User: Which surface of the Bacilli sporulation protein YqfC does this 94-residue minibinder cover?

Target: MKKLFQTDPLIEIVNNNQLRLIGSYKFLEASEQHCSFIYEDFSILIKANRVHIDVLKEVEFIIHVENLLSIEMKRQVNDYGKI

Starting binder: GEAEVEALMLEMMRENGFDPNNPFHQTQALAIASEAFKRGDPAGELIAGILAKKLIATKDKIVLKASITIAKNYKNKKLIKALKKAYEEVLAAQ

The predicted pose of the binder on its target:
Amino acid sequence: MKKLFQTDPLIEIVNNNQLRLIGSYKFLEASEQHCSFIYEDFSILIKANRVHIDVLKEVEFIIHVENLLSIEMKRQVNDYGKI
Amino acid sequence: GEAEVEALMLEMMRENGFDPNNPFHQTQALAIASEAFKRGDPAGELIAGILAKKLIATKDKIVLKASITIAKNYKNKKLIKALKKAYEEVLAAQ
């Protein structure tokens, strides 16, 4: 049961060039060509020719990319000793 | 004092599962501190200031660019100015 409930968590990809995330996430790293983060139990890695972070807030993360190359989403099974 | 604010920042990072040595975790911590300040917690402004100093010390253009985005998202004019200056100094040194 949620003690305070504002928005349902979501992750969406729009037109293969924008990713929007609502909810708890953990930013891992970024460069001009990639961005990675943890969302719930998933590790997400985005690669593109260019990555732009448009919004980086407590529970909102929005990026857009130029020439999306790949999106990898892997469920994390064991992360002891990491982060 | 500054040591007390740093201790608060480290505790906030620990509570969120952040590595205080990971600069991208430091950027996310900056966003959390900025949200707290927006909601009226003066400790948020102090913590954001300490984090901005740490982020400037990274001399990493990607980290600084992300930090500027956060400062703009929260309309924090003082942080935008300081972070942009640091960003331009990093670019000029390349």

Advisor: It covers two stretches of strand and adjoining loop, target Tyr25 to Glu32 and Ile53 to Glu58, mainly using its second and fourth helices. All structures and binding effects here are computed estimates, untested by experiment.

User: The first round is Q28G, in helix 2. Binder Gln28 hydrogen-bonds to the backbone of target Tyr25 and Phe27 and rests against Tyr25 and Lys26. Is the replacement predicted to be beneficial, detrimental or neutral?

Advisor: Strongly detrimental. The variant has no reliable docking position, probably because glycine has no side chain to make those bonds. The starting design remains the incumbent, the best so far, on which each replacement is made.

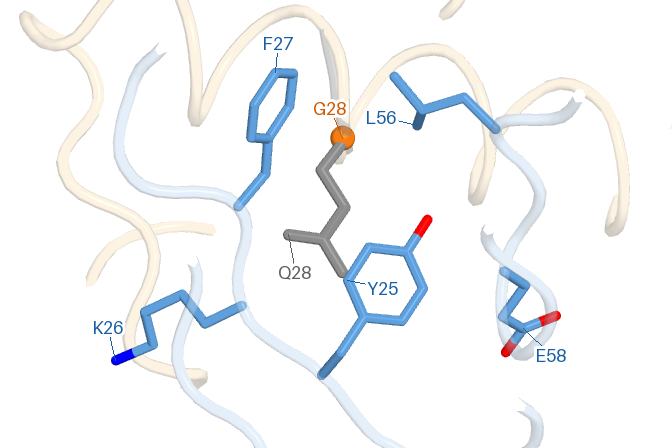
Q28G overlaid on the earlier pose near target Tyr25, Lys26 and Phe27, with the old side chain gray, the new residue orange and target residues blue. Here and below, any dashes link polar atoms that lie close in one sampled model; the description keeps to bonds found in a majority of the models.

User: Binder Asn22, in a loop, only grazes target Leu28. Would N22H be considered affinity-maturing?

Advisor: Yes, it matures predicted affinity and joins the incumbent. His22 hydrogen-bonds to the backbone of Leu28, and binder Arg39 gains a salt bridge with target Glu58. Histidine's slightly longer reach may bring that backbone within range.

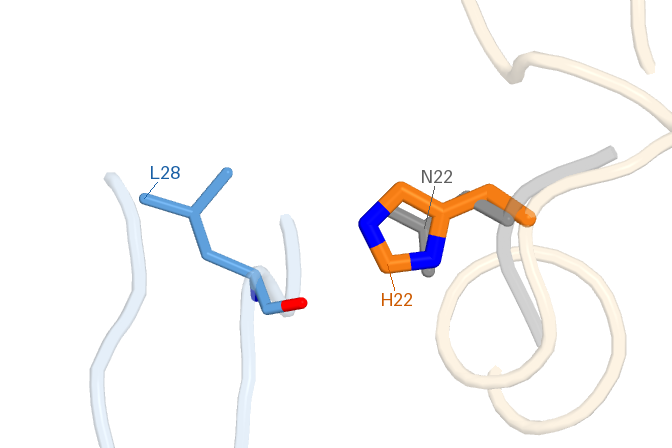
N22H beside target Leu28.

User: Binder Ile70, in helix 4, rests on target Leu56. Does I70V hurt binding?

Advisor: No, it is predicted to help, and it is carried forward. Val70 still meets Leu56. Having one carbon fewer may let the helix settle more comfortably against the target while keeping the hydrophobic contact.

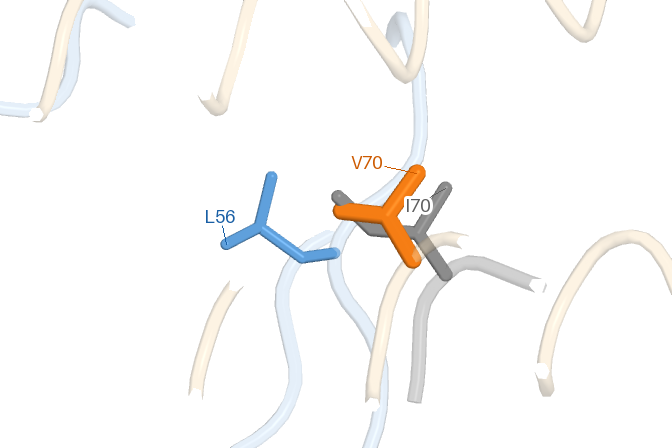
I70V beside target Leu56.

User: Binder loop residue Phe18 lies against target Lys26. Choose a label for F18L: beneficial, detrimental or neutral.

Advisor: Neutral in the prediction, so the incumbent stands. Leu18 hardly reaches Lys26, and binder Phe24 loses contact with target Leu28, suggesting that neither contact contributes much.

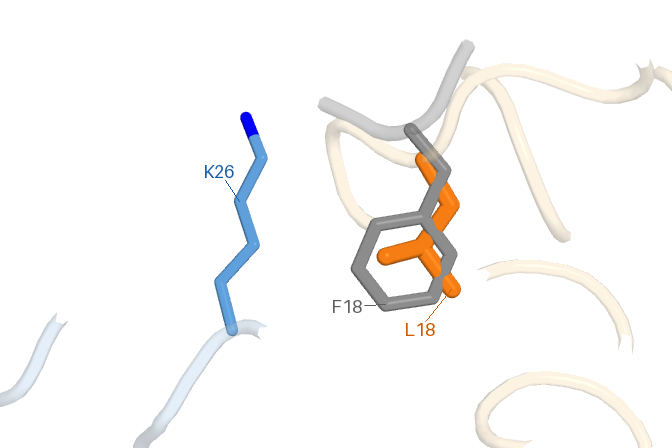
F18L beside target Lys26.

User: Binder Thr27, in helix 2, just brushes target Leu56. Would T27Q mature affinity?

Advisor: No, it sharply erodes predicted affinity and is dropped. Gln27 now presses against Leu56, and helix 4 adds contacts with target Glu32 and Val55, while binder Phe24 leaves target Leu28. The longer polar side chain may suit this hydrophobic spot poorly, but the contacts alone don't explain the loss.

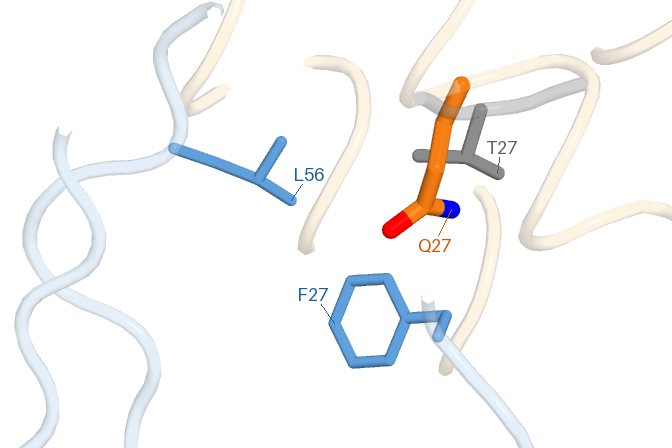
T27Q near target Phe27 and Leu56.

User: Binder Glu35, in helix 2, sits near another negative charge, target Glu58. Does E35K hurt binding?

Advisor: No, modelled binding is essentially unchanged, and Glu35 stays. Lys35 forms a salt bridge with Glu58, but binder Arg39 loses its own, and binder Asn73 loses its bond to the backbone of target Asp54. The gains and losses plausibly cancel.

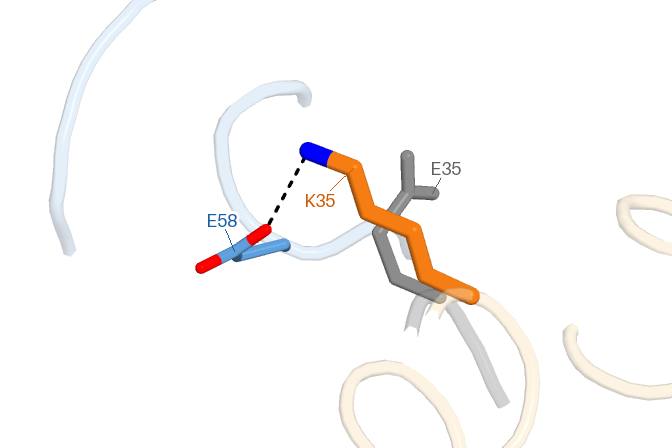
E35K beside target Glu58.

User: Binder Val70 contacts target Leu56. Is V70F beneficial, detrimental or neutral?

Advisor: Detrimental by a large predicted margin, so valine stays. Phe70 scarcely meets Leu56, and binder Ala31 and Tyr74 lose their contacts with target Leu56 and Lys57, respectively. The ring seems too bulky to fit without disturbing its neighbours.

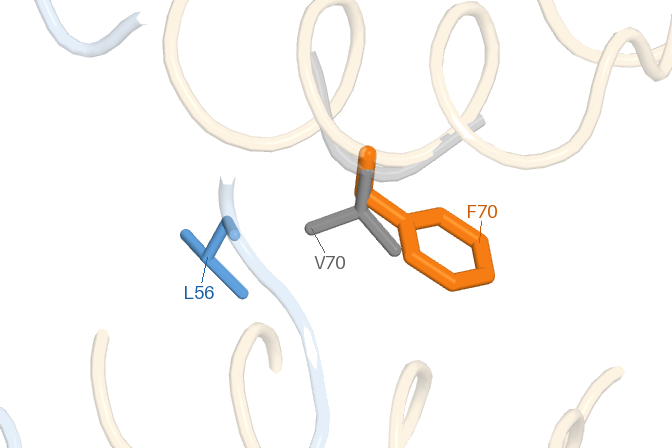
V70F beside target Leu56.

User: Would E35N, removing the binder's negative charge beside target Glu58, count as affinity-maturing?

Advisor: No, computed affinity stays flat and the incumbent holds. Asn35 hydrogen-bonds to Glu58, and binder Tyr74 bonds to that residue's backbone. However, the salt bridge from binder Arg39 disappears again, perhaps offsetting both.

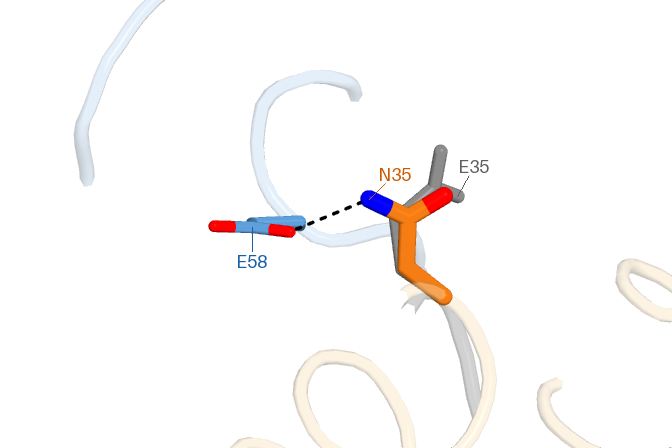
E35N beside target Glu58.

User: Binder His25, in helix 2, leans on target Lys26 and hydrogen-bonds to the backbone of target Phe27. Does H25Q hurt binding?

Advisor: No, it helps in the prediction and enters the incumbent. Gln25 keeps both interactions, while binder Ile62 gains contact with target Glu32 and binder Phe24 loses target Leu28. A flexible amide may make the same bond with better geometry, though the contacts leave the cause open.

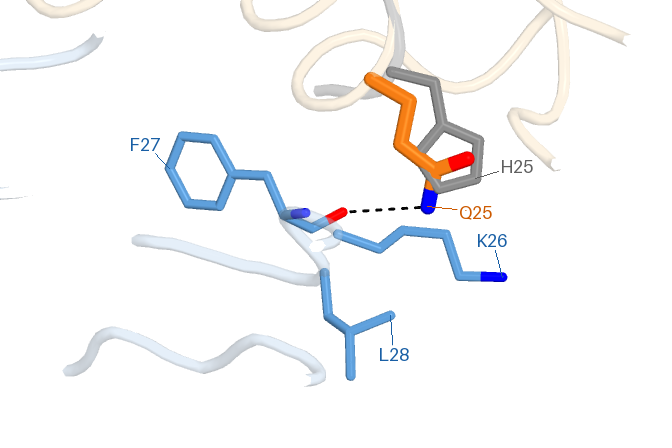
H25Q near target Lys26, Phe27 and Leu28.

User: Binder Gln25 now touches target Lys26 and bonds to the Phe27 backbone. Which label fits Q25N: beneficial, detrimental or neutral?

Advisor: Detrimental, and severely so in the prediction, which finds no dependable bound arrangement. Asparagine has the same amide but is one carbon shorter, so it probably misses a backbone that glutamine and histidine both reach. Gln25 stays.

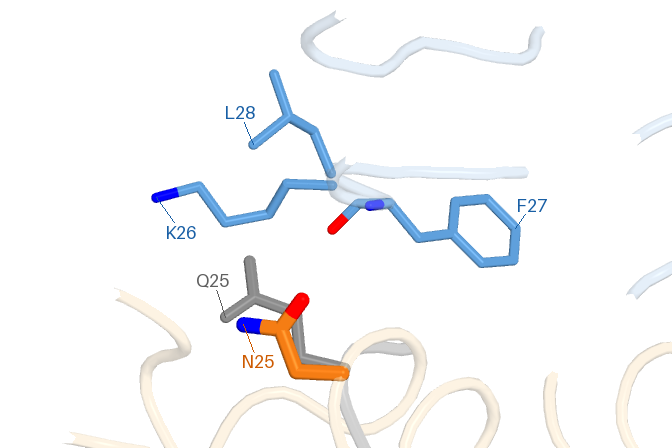
Q25N overlaid on the earlier pose near target Lys26, Phe27 and Leu28.

User: Binder Asn73, in helix 4, hydrogen-bonds to the backbone of target Asp54 and Leu56 and touches Val55 and Lys57. Would N73H mature affinity?

Advisor: No, it erodes predicted affinity and is set aside. Of those interactions, His73 keeps only the Lys57 contact. An amide can donate and accept hydrogen bonds along a strand, and the ring apparently cannot match its geometry here.

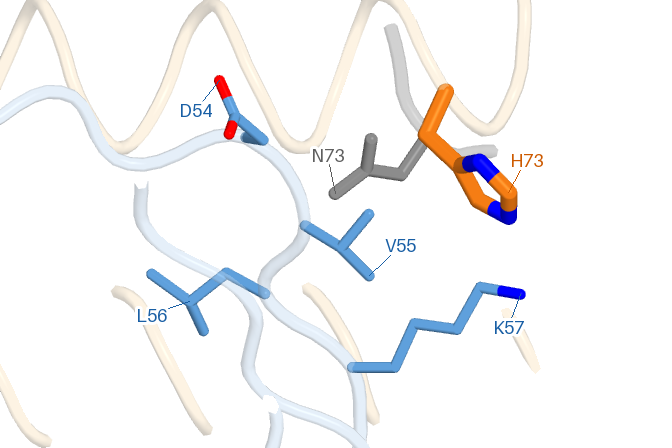
N73H near target Asp54, Val55, Leu56 and Lys57.

User: In the incumbent, Gln28 lies against target Tyr25 and Phe27 and bonds to the backbone of both. Does Q28D hurt binding?

Advisor: Yes, it badly hurts predicted binding, so Gln28 stays. No convincing complex emerges. Aspartate is shorter, charged and unable to donate a side-chain hydrogen bond, which likely rules out the paired bonds.

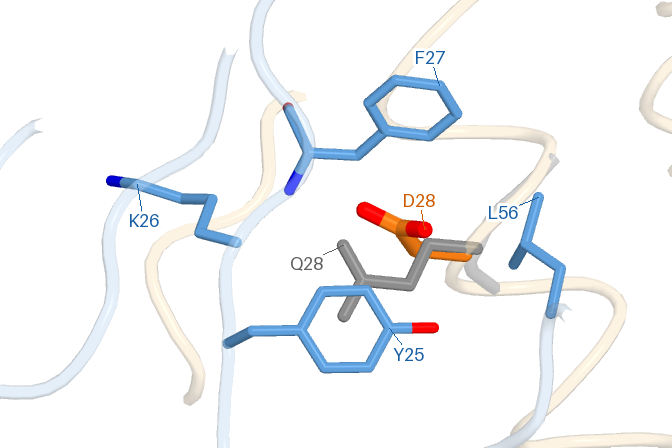
Q28D overlaid on the earlier pose near target Tyr25, Lys26 and Phe27.

User: N73F replaces the binder amide that bonds to target Asp54 and Leu56. Beneficial, detrimental or neutral?

Advisor: Detrimental, as modelled, and it is not kept. Phe73 touches target Lys57, but its ring has no polar group for the backbone bonds, whose loss probably explains the decline. As with histidine, binder Gln28 shifts its packing from target Phe27 to Leu56.

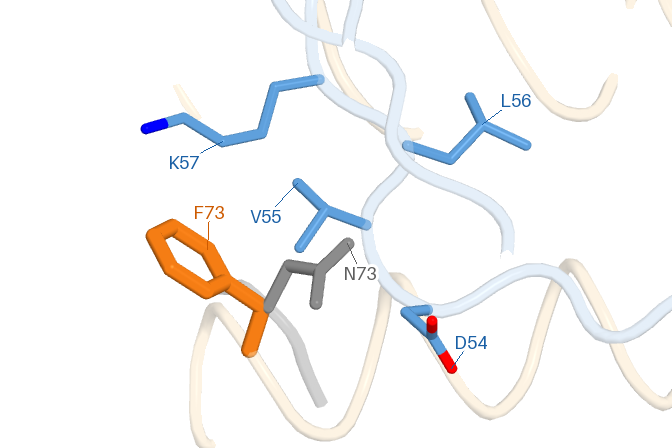
N73F near target Asp54, Val55, Leu56 and Lys57.

User: Would Q28Y be affinity-maturing, at the binder position that bonds to target Tyr25 and Phe27?

Advisor: No, expected affinity falls steeply, and the incumbent stands. Tyr28 bonds to the backbone of target Tyr25 and Glu58 and packs broadly, but the Phe27 bond is gone. Binder His22 and Gln25 also lose their bonds to the target backbone, suggesting that the large ring displaces them.

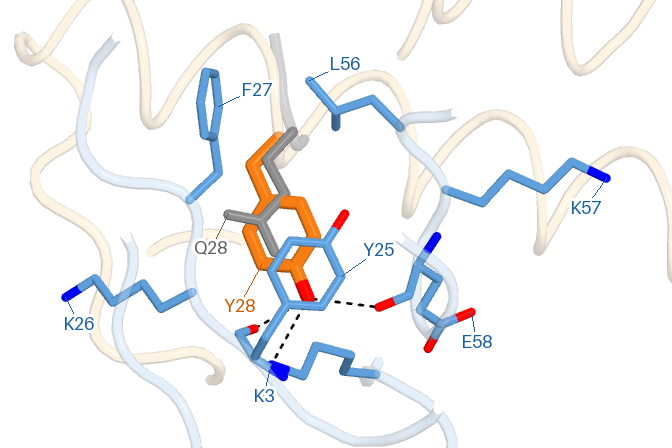
Q28Y near target Tyr25, Lys26, Phe27 and Glu58.

User: Binder Ala31, in helix 2, sits against target Leu56 and Lys57. Does A31R hurt binding?

Advisor: Yes, predicted binding suffers greatly, so alanine stays. The variant cannot be placed on the target with confidence. Arginine probably overfills a space suited to a methyl group, and it may also repel Lys57.

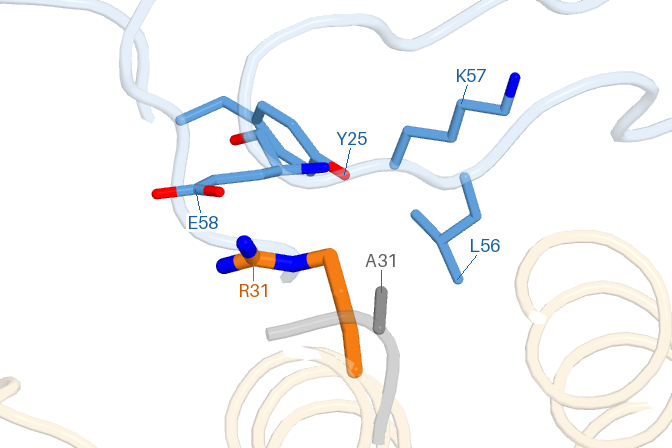
A31R near target Tyr25, Leu56, Lys57 and Glu58.

User: Binder Val70 rests on target Leu56. With Gln25 now present, is V70I beneficial, detrimental or neutral?

Advisor: Detrimental in the prediction, so Val70 remains. Ile70 still contacts Leu56, but binder Arg39 loses its salt bridge to target Glu58. Together with the earlier rounds here, this suggests there is little room for anything larger than valine.

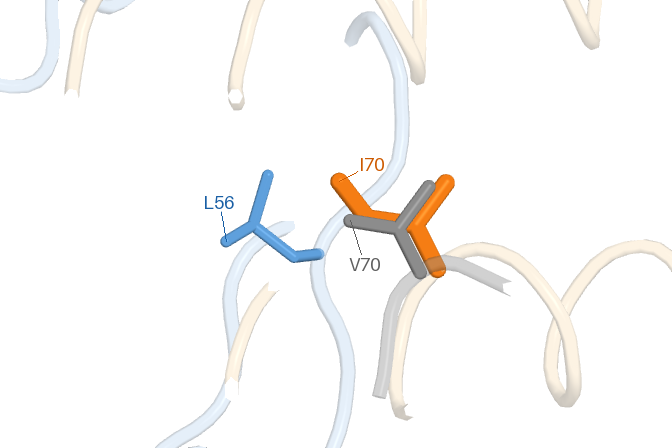
V70I beside target Leu56.

User: Binder Asn73 bonds to the target backbone at Asp54 and Leu56. Would N73Y mature affinity?

Advisor: No, it erodes computed affinity, and asparagine stays. Tyr73 touches and hydrogen-bonds to target Lys57, but that apparently fails to make up for the backbone bonds, which all three rings lose.

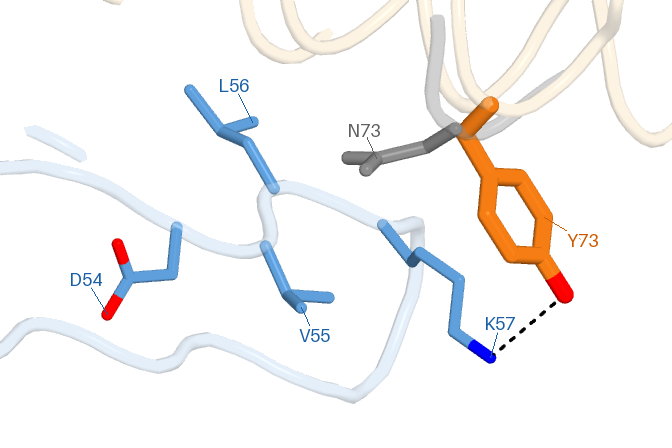
N73Y near target Asp54, Val55, Leu56 and Lys57.

User: The incumbent's Glu35 touches the like-charged target Glu58. Does E35D hurt binding?

Advisor: No, predicted binding is essentially unchanged, and the incumbent holds. Asp35 stops packing against Glu58 but keeps its charge nearby, and binder Ile62 loses contact with target Glu32. Since acidic, basic and neutral side chains fare alike, this position seems to have little net influence.

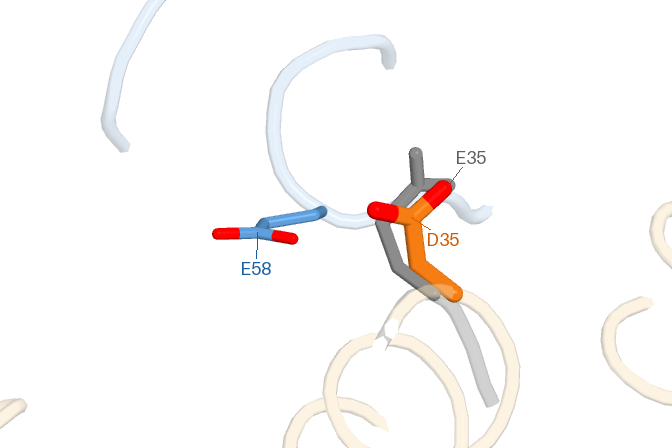
E35D beside target Glu58.

User: Which design comes out best overall?

Advisor: The one carrying N22H/H25Q/I70V. It is predicted to bind far better than the start, with a confidently modelled interface.

Its sequence: GEAEVEALMLEMMRENGFDPNHPFQQTQALAIASEAFKRGDPAGELIAGILAKKLIATKDKIVLKASITVAKNYKNKKLIKALKKAYEEVLAAQ

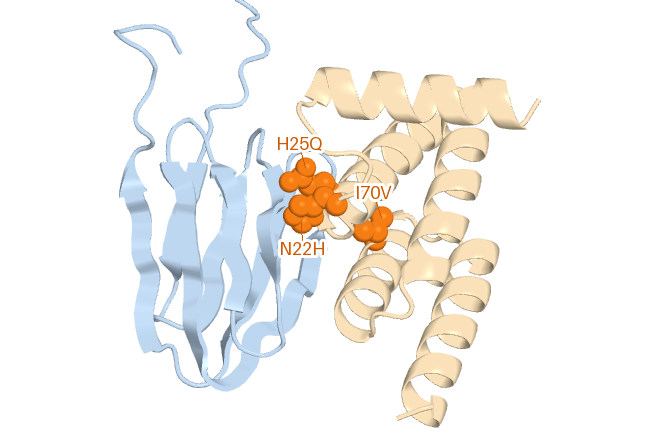
The whole final complex, with the target pale blue, the binder pale orange and side chains that differ from the start as orange spheres.

User: What does this target want from a binder?

Advisor: The predictions favor polar side chains with the length and shape to hydrogen-bond to its exposed backbone: binder Gln28 to target Tyr25 and Phe27, Gln25 to target Phe27, His22 to target Leu28, and Asn73 to target Asp54 and Leu56. Around the target's Leu56 side chain, they favor small binder residues, namely Thr27, Ala31 and Val70.

Binder position 18 tolerates leucine, and position 35 tolerates either charge. Pairing position 35 with target Glu58 brings no predicted gain, perhaps because binder Arg39 already supplies a partner. The changes to avoid in the binder are shortening Gln25 or Gln28, placing rings at 28 or 73, and adding bulk at 27, 31 or 70, even when the larger residue makes new contacts.